# Fitting a minibinder to a response regulator receiver domain

Our target is a protein from Pseudorhodoferax that contains a response regulator receiver domain. The site we are looking at is a largely helical surface, with hydrophobic side chains in the middle and charged ones around them.

Here is the target: MPYRTFLVEDDPLIRRQMTAMLEEVAGAQIVGIAETEEAAIEAMARIEWDVAVVDLQLRIGSGIGVARAFSERDSSQRLYVVTNHATSEVCECCRALKVDNVFDKLTELDALLDALVSKA

And here is our starting binder, 76 residues long: MSEEVREKRAYIERLYRRARRLKRARRISRRDFKFFMAMVLNISIILAYHPELAERVKEEFERLRRAFREVERRYQ

Structure prediction before any mutation:
């Protein structure tokens, strides 16, 4: 079964490209997309998802706020943060919020996609 | 957003759509599609968040054009 995947990304070009990569390369099932912290939290509370891919930098709100809202979640749910600026401070904050991994969008795309490939 | 950046984003969008159509038609491999899309995504991130790297973008565009022509030639 493909992972039911929720994407939080506000740049329309990057959002479409990430969607294509997740679907066509990793085989993920995109079940929802949000562009803001508030919209993401609201939708992710309503929609069944296995994996959330959350951009740290949002024009309205923050991916940290999304991660905080779901730091307590079902054990079957994975939350991944993606960012252009994976500083030690960011990684430590994400770890404290029980984020399952932080991926640098420029250098760790393969690792993100591998994490989303459904294993037989 | 400058007109130059807007034009580059529009060009990237066209290449992304062509690559996705080829992938869905099974005209390029999953591996080639991943490689191409990684280049597209990197350029898009630079254009969105790192405009100070404008010369890097020109180099990446040329690499992307060559890669896409190679893919089209191989799978035509």

On the target, I14, M18, M21, V25, L109 and L113 form the hydrophobic stretch. Toward one end lie the acidic E9, D10, D11 and D55, alongside K105; toward the other lies E24. The binder meets this surface with its first and second helices.

Every structure and outcome you'll meet is a computed view of the interface, not a laboratory measurement. Each candidate is built on the running best and compared with it.

## The acidic cluster and its surroundings

We begin with R9→W in the binder's first helix, where the arginine forms a salt bridge with target D11 and leans on L13. The edit is predicted to impair binding severely. No reliable bound arrangement emerges, so we can only suspect that the lost charge pair or the bulky ring is responsible. We keep the starting design.

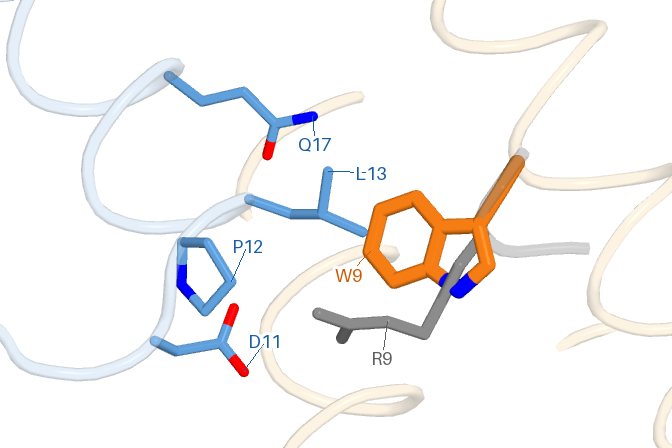
R9→W near target D11, L13 and Q17, with the old side chain in gray, the new one in orange and target residues in blue. Only one of the repeated predictions is pictured each time, with dashes for its possible hydrogen bonds; only those that persist from model to model count as bonds in the text.

Now take Y49→R, on the second helix, where the tyrosine touches target I14 and N84. This candidate comes out behind in the prediction, and tyrosine stays. The arginine does form salt bridges with target E9, D10 and D55, but it also sits near the positive K105. That repulsion, together with the loss of the ring's packing, may outweigh the new attractions.

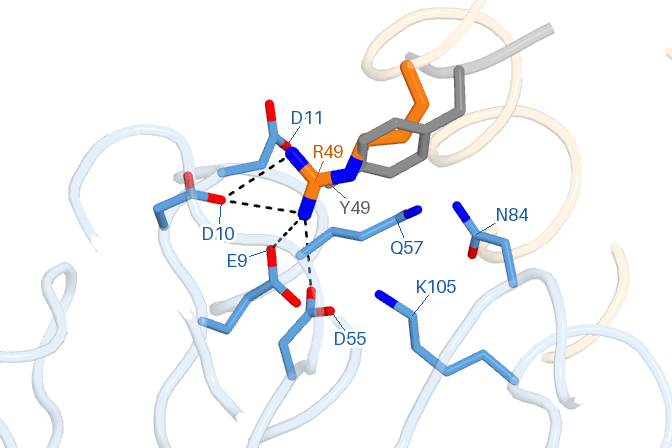
Y49→R among target E9, D10, D55, N84 and K105.

Next door is A48→K, replacing an alanine that only grazes target D11 and I14. It is predicted to improve binding and becomes the running best. The lysine lies along D11 and I14 and pairs with target E9 and D10, while binder Y49 lets go of I14. Position 48 seems able to bring a positive charge to the acids without sacrificing a large side chain.

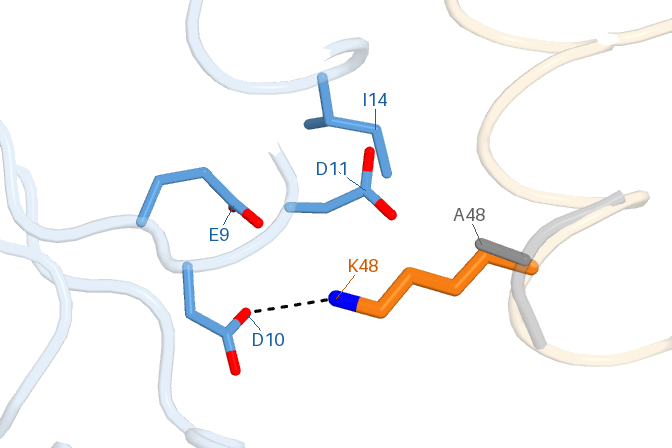
A48→K with target E9, D10, D11 and I14.

One turn back along the helix, I45→N replaces an isoleucine in contact with target I14, K105 and L106. The candidate is superior by the score, so we carry it forward. The asparagine hydrogen-bonds to K105. Meanwhile binder K48 gains a salt bridge to target D55, and binder L41 and S44 pick up target Q17 and I14, respectively. The benefit may come less from the hydrogen bond than from removing a branched side chain and letting its neighbors settle.

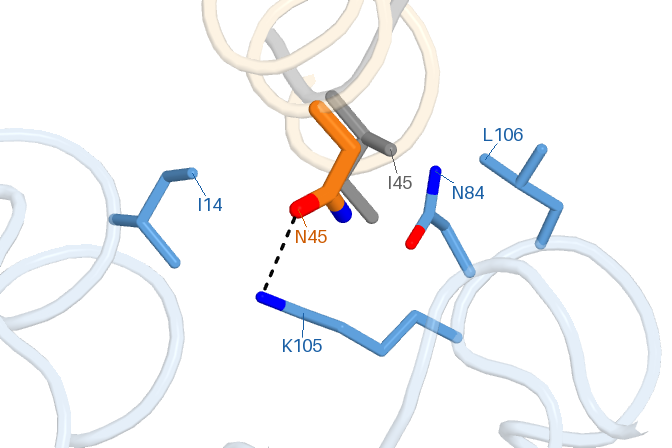
I45→N beside target I14, K105 and L106.

## The hydrophobic middle

What about V40→I? This second-helix valine rests against target Q17. The prediction puts the candidate ahead, and it takes over as the running best. Isoleucine touches that same glutamine, so the contacts don't explain the gain, though the extra carbon may make a closer fit.

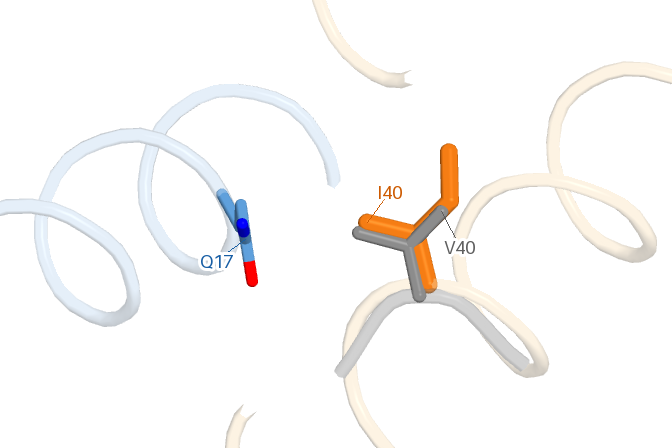
V40→I next to target Q17.

Here we have R9→K, K34→Q and L41→F together. Binder R9 pairs with target D11 and touches L13. On the second helix, K34 pairs with target D110 and touches V25 and L113, while L41 nestles among target Q17, M18, M21 and L109. The combination falls far behind in the prediction and is dropped. K9 lacks the D11 bridge, Q34 offers D110 only a hydrogen bond, and F41 now reaches target I14 and K105 as binder S44 loses I14. Lost charge pairs or crowding by the ring could each be the cause.

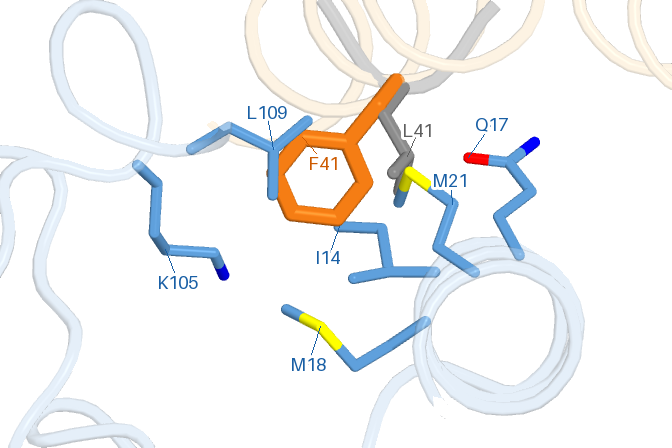
L41→F surrounded by target I14, M18, M21, K105 and L109.

Consider L41→Y, S44→Q and K48→W. We've just seen where the leucine sits; the serine touches target I14 and hydrogen-bonds to Q17, and the lysine engages the acidic cluster. By the score, this candidate is far inferior, and we leave it. It cannot be placed on the target with any confidence. Enlarging all these side chains while removing a charge plausibly spoils the fit, but we can't single out one edit.

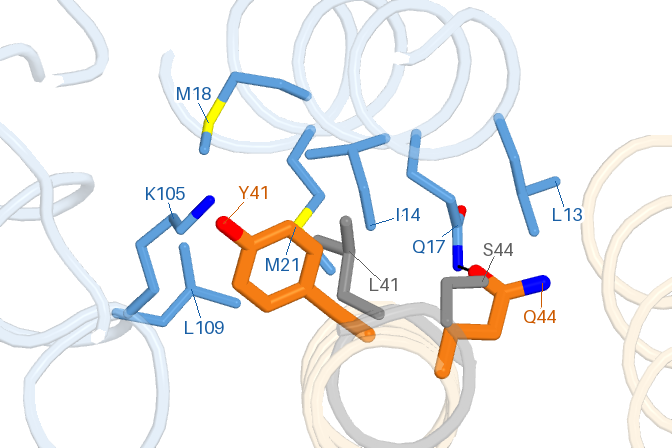
L41→Y and S44→Q with target I14, Q17, M18, M21 and L109.

Another candidate combines K23→R, A38→L and N42→K. K23, on the first helix, forms a salt bridge with target E24. On the second, A38 scarcely reaches target M21 and L109, and N42 just brushes L106. Together the edits are predicted to improve binding, and all join the running best.

R23 keeps the bridge and also lies against E24, L38 meets target L109 and D110, and K42 stays marginal. Binder R30 gains a hydrogen bond to the backbone of E24, although binder K34 loses its bridge to D110. Leucine filling a gap is an appealing explanation, but the credit belongs to the set.

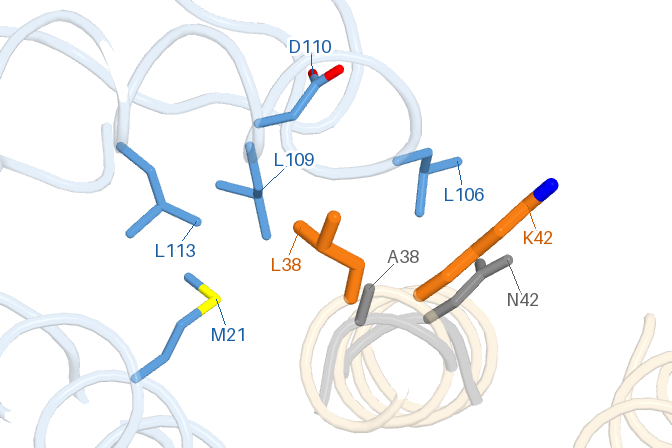
A38→L and N42→K near target M21, L106, L109 and D110.

Then comes M37→L, at a second-helix methionine lying across target Q17 and M21. Predicted binding is essentially unchanged, so methionine remains. Leucine keeps M21 and trades Q17 for target A20, while binder R23 loses its salt bridge. Either hydrophobic side chain apparently serves here.

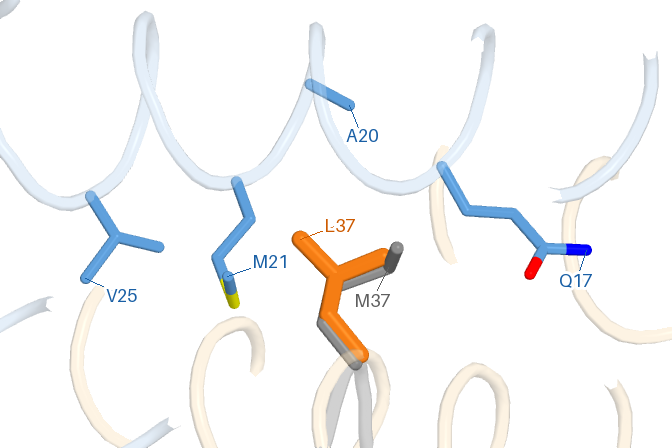
M37→L with target Q17, A20 and M21.

## The rim of the site

Moving outward, we have E7→R, F33→Y and R65→G. Binder F33, on the second helix, touches target A20 and E24; E7 and R65, on the first and third, have no steady target partner. This candidate comes out behind in the prediction and is set aside. The tyrosine hydrogen-bonds to E24 and touches target V25, and nearby salt bridges reshuffle. Those contacts give no clear cause. The hydroxyl might disturb its neighbors, or glycine might loosen the third helix.

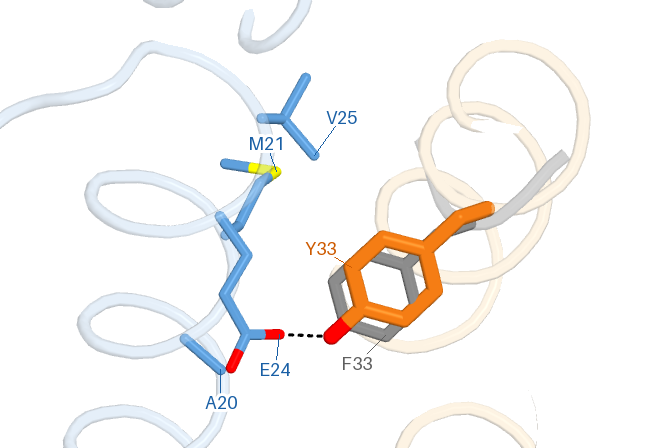
F33→Y beside target A20, E24 and V25.

On the first helix, E13→D shortens a glutamate that touches target L13 and pairs with R16. The prediction is about level, and the running best stands. Aspartate keeps both interactions, suggesting that the shorter acid has enough reach.

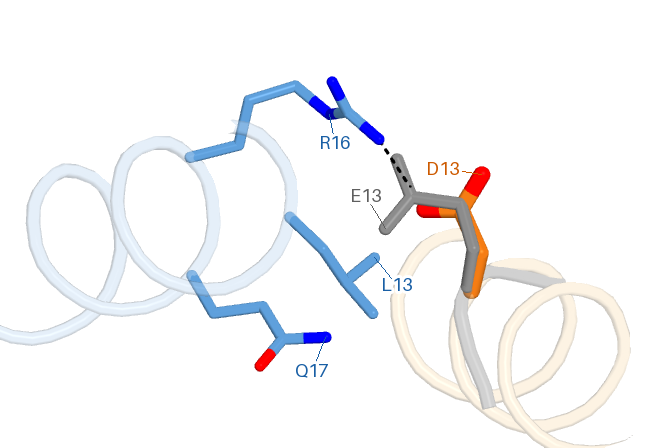
E13→D with target L13, R16 and Q17.

At the same spot, E13→M removes the charge that pairs with target R16. By the score it is roughly a tie, so glutamate stays. Methionine lies along target L13, R16 and Q17. Perhaps packing makes up for the salt bridge, or perhaps the bridge contributes little.

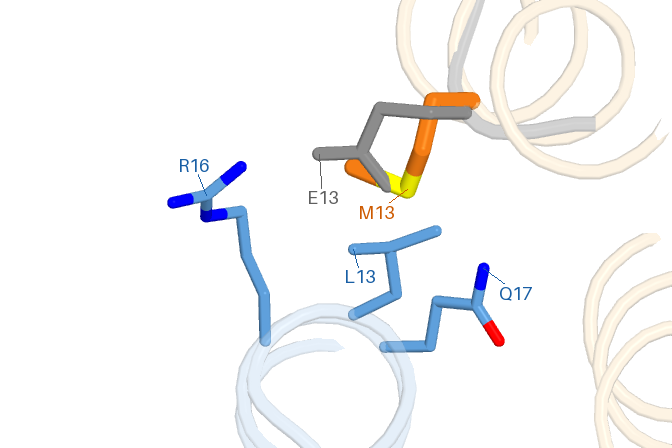
E13→M alongside target L13, R16 and Q17.

## Hydrogen bonds and flanking side chains

Let's return to the second helix with N45→A, where the asparagine touches and hydrogen-bonds to target K105. Predicted binding hardly moves, and we retain asparagine. Alanine only skims target I14 and L106, and binder K48 loses its bridge to D55. So the earlier gain here probably owes more to removing isoleucine than to either polar contact.

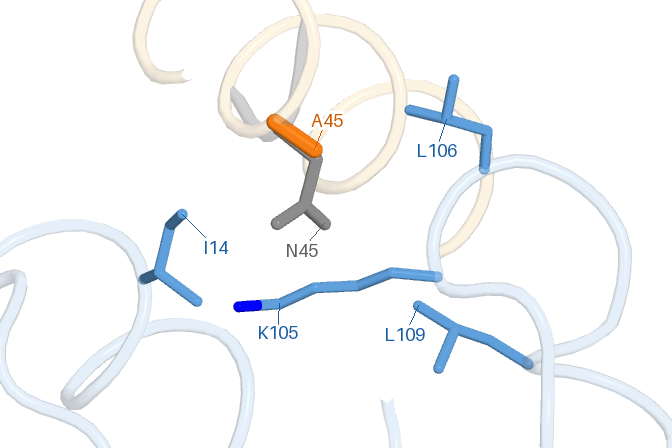
N45→A near target I14, K105 and L106.

With Y16→F, we edit a first-helix tyrosine that covers target R16, Q17 and A20 and hydrogen-bonds to the backbone of R16. The candidate lands neither ahead nor behind in the prediction and isn't adopted. Phenylalanine covers the same residues without the hydrogen bond, which suggests the hydroxyl is dispensable.

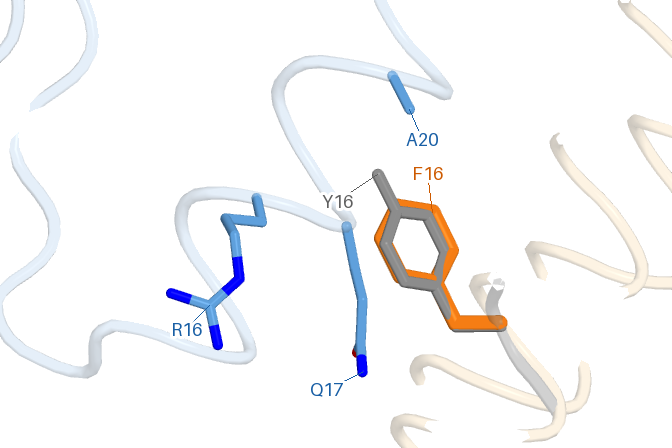
Y16→F against target R16, Q17 and A20.

Suppose we combine E13→D and Y16→F with F35→E. Binder E13 and Y16 both engage target R16 and its neighbors, while F35, on the second helix, has no lasting target contact. Again predicted binding is about the same, and the running best holds. D13 and F16 behave as they do separately, and E35 also makes no steady contact, which may be why its charge is tolerated.

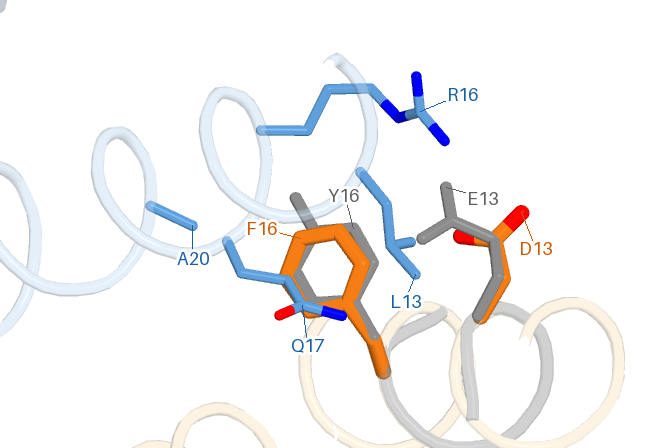
Y16→F and E13→D with target L13, R16, Q17 and A20.

Now K34→F, where the second-helix lysine lies against target V25 and L113. The score shows no real difference, so lysine stays. The ring keeps those partners and adds target M21 and D110. Why the wider contact brings nothing is unclear; lysine's hydrocarbon stem may already cover this patch adequately.

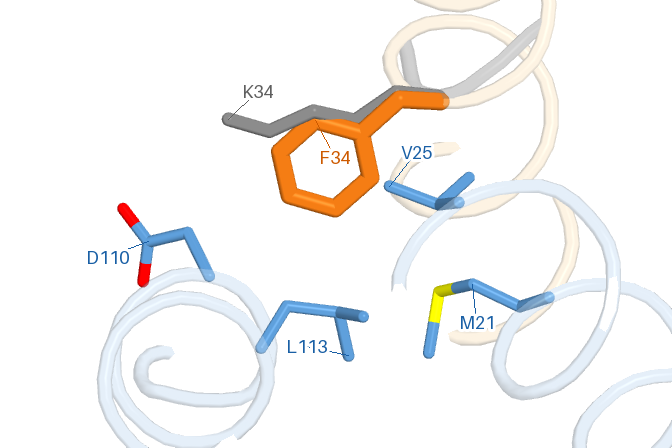
K34→F among target M21, V25, D110 and L113.

## The whole interface

The best design overall carries K23→R, A38→L, V40→I, N42→K, I45→N and A48→K. It comes out far ahead of the start in the prediction, with a confidently modelled interface.

Here is its sequence: MSEEVREKRAYIERLYRRARRLRRARRISRRDFKFFMLMILKISNILKYHPELAERVKEEFERLRRAFREVERRYQ

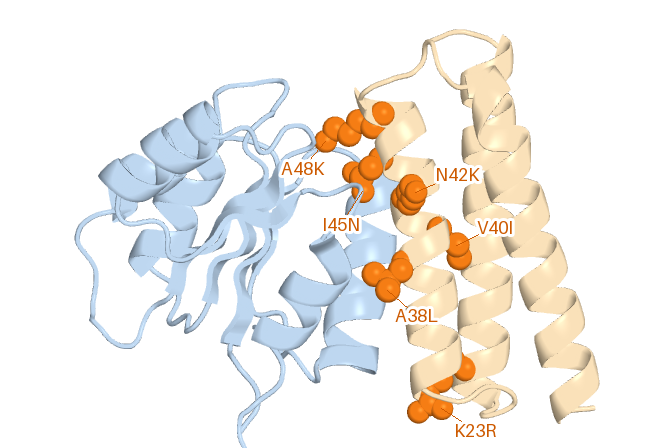
The final complex, with the target in pale blue, the binder in pale orange and side chains that differ from the start as orange spheres.

So what does this target want? The predictions favor an aliphatic face on the binder's second helix: leucine at 41 among target I14, M18, M21 and L109, isoleucine at 40, and methionine or leucine at 37. Leucine at 38 and arginine at 23 belong to a favored combination, though neither is tested alone.

At the acidic end, they favor lysine at binder position 48, arginine at 9 facing target D11, tyrosine over arginine at 49, and asparagine or alanine in place of isoleucine at 45. The rim is more forgiving: binder position 13 accepts either acid or methionine, 16 accepts tyrosine or phenylalanine, and 34 accepts lysine or phenylalanine.

The predictions argue against tryptophan at binder position 9. With less certainty, because the edits come in groups, they also disfavor aromatic rings at 41 and 48, lysine at 9, and tyrosine at 33 alongside glycine in the third helix. And as arginine at 49 shows, new salt bridges alone don't ensure better predicted binding, so ask what the old side chain is doing before you replace it.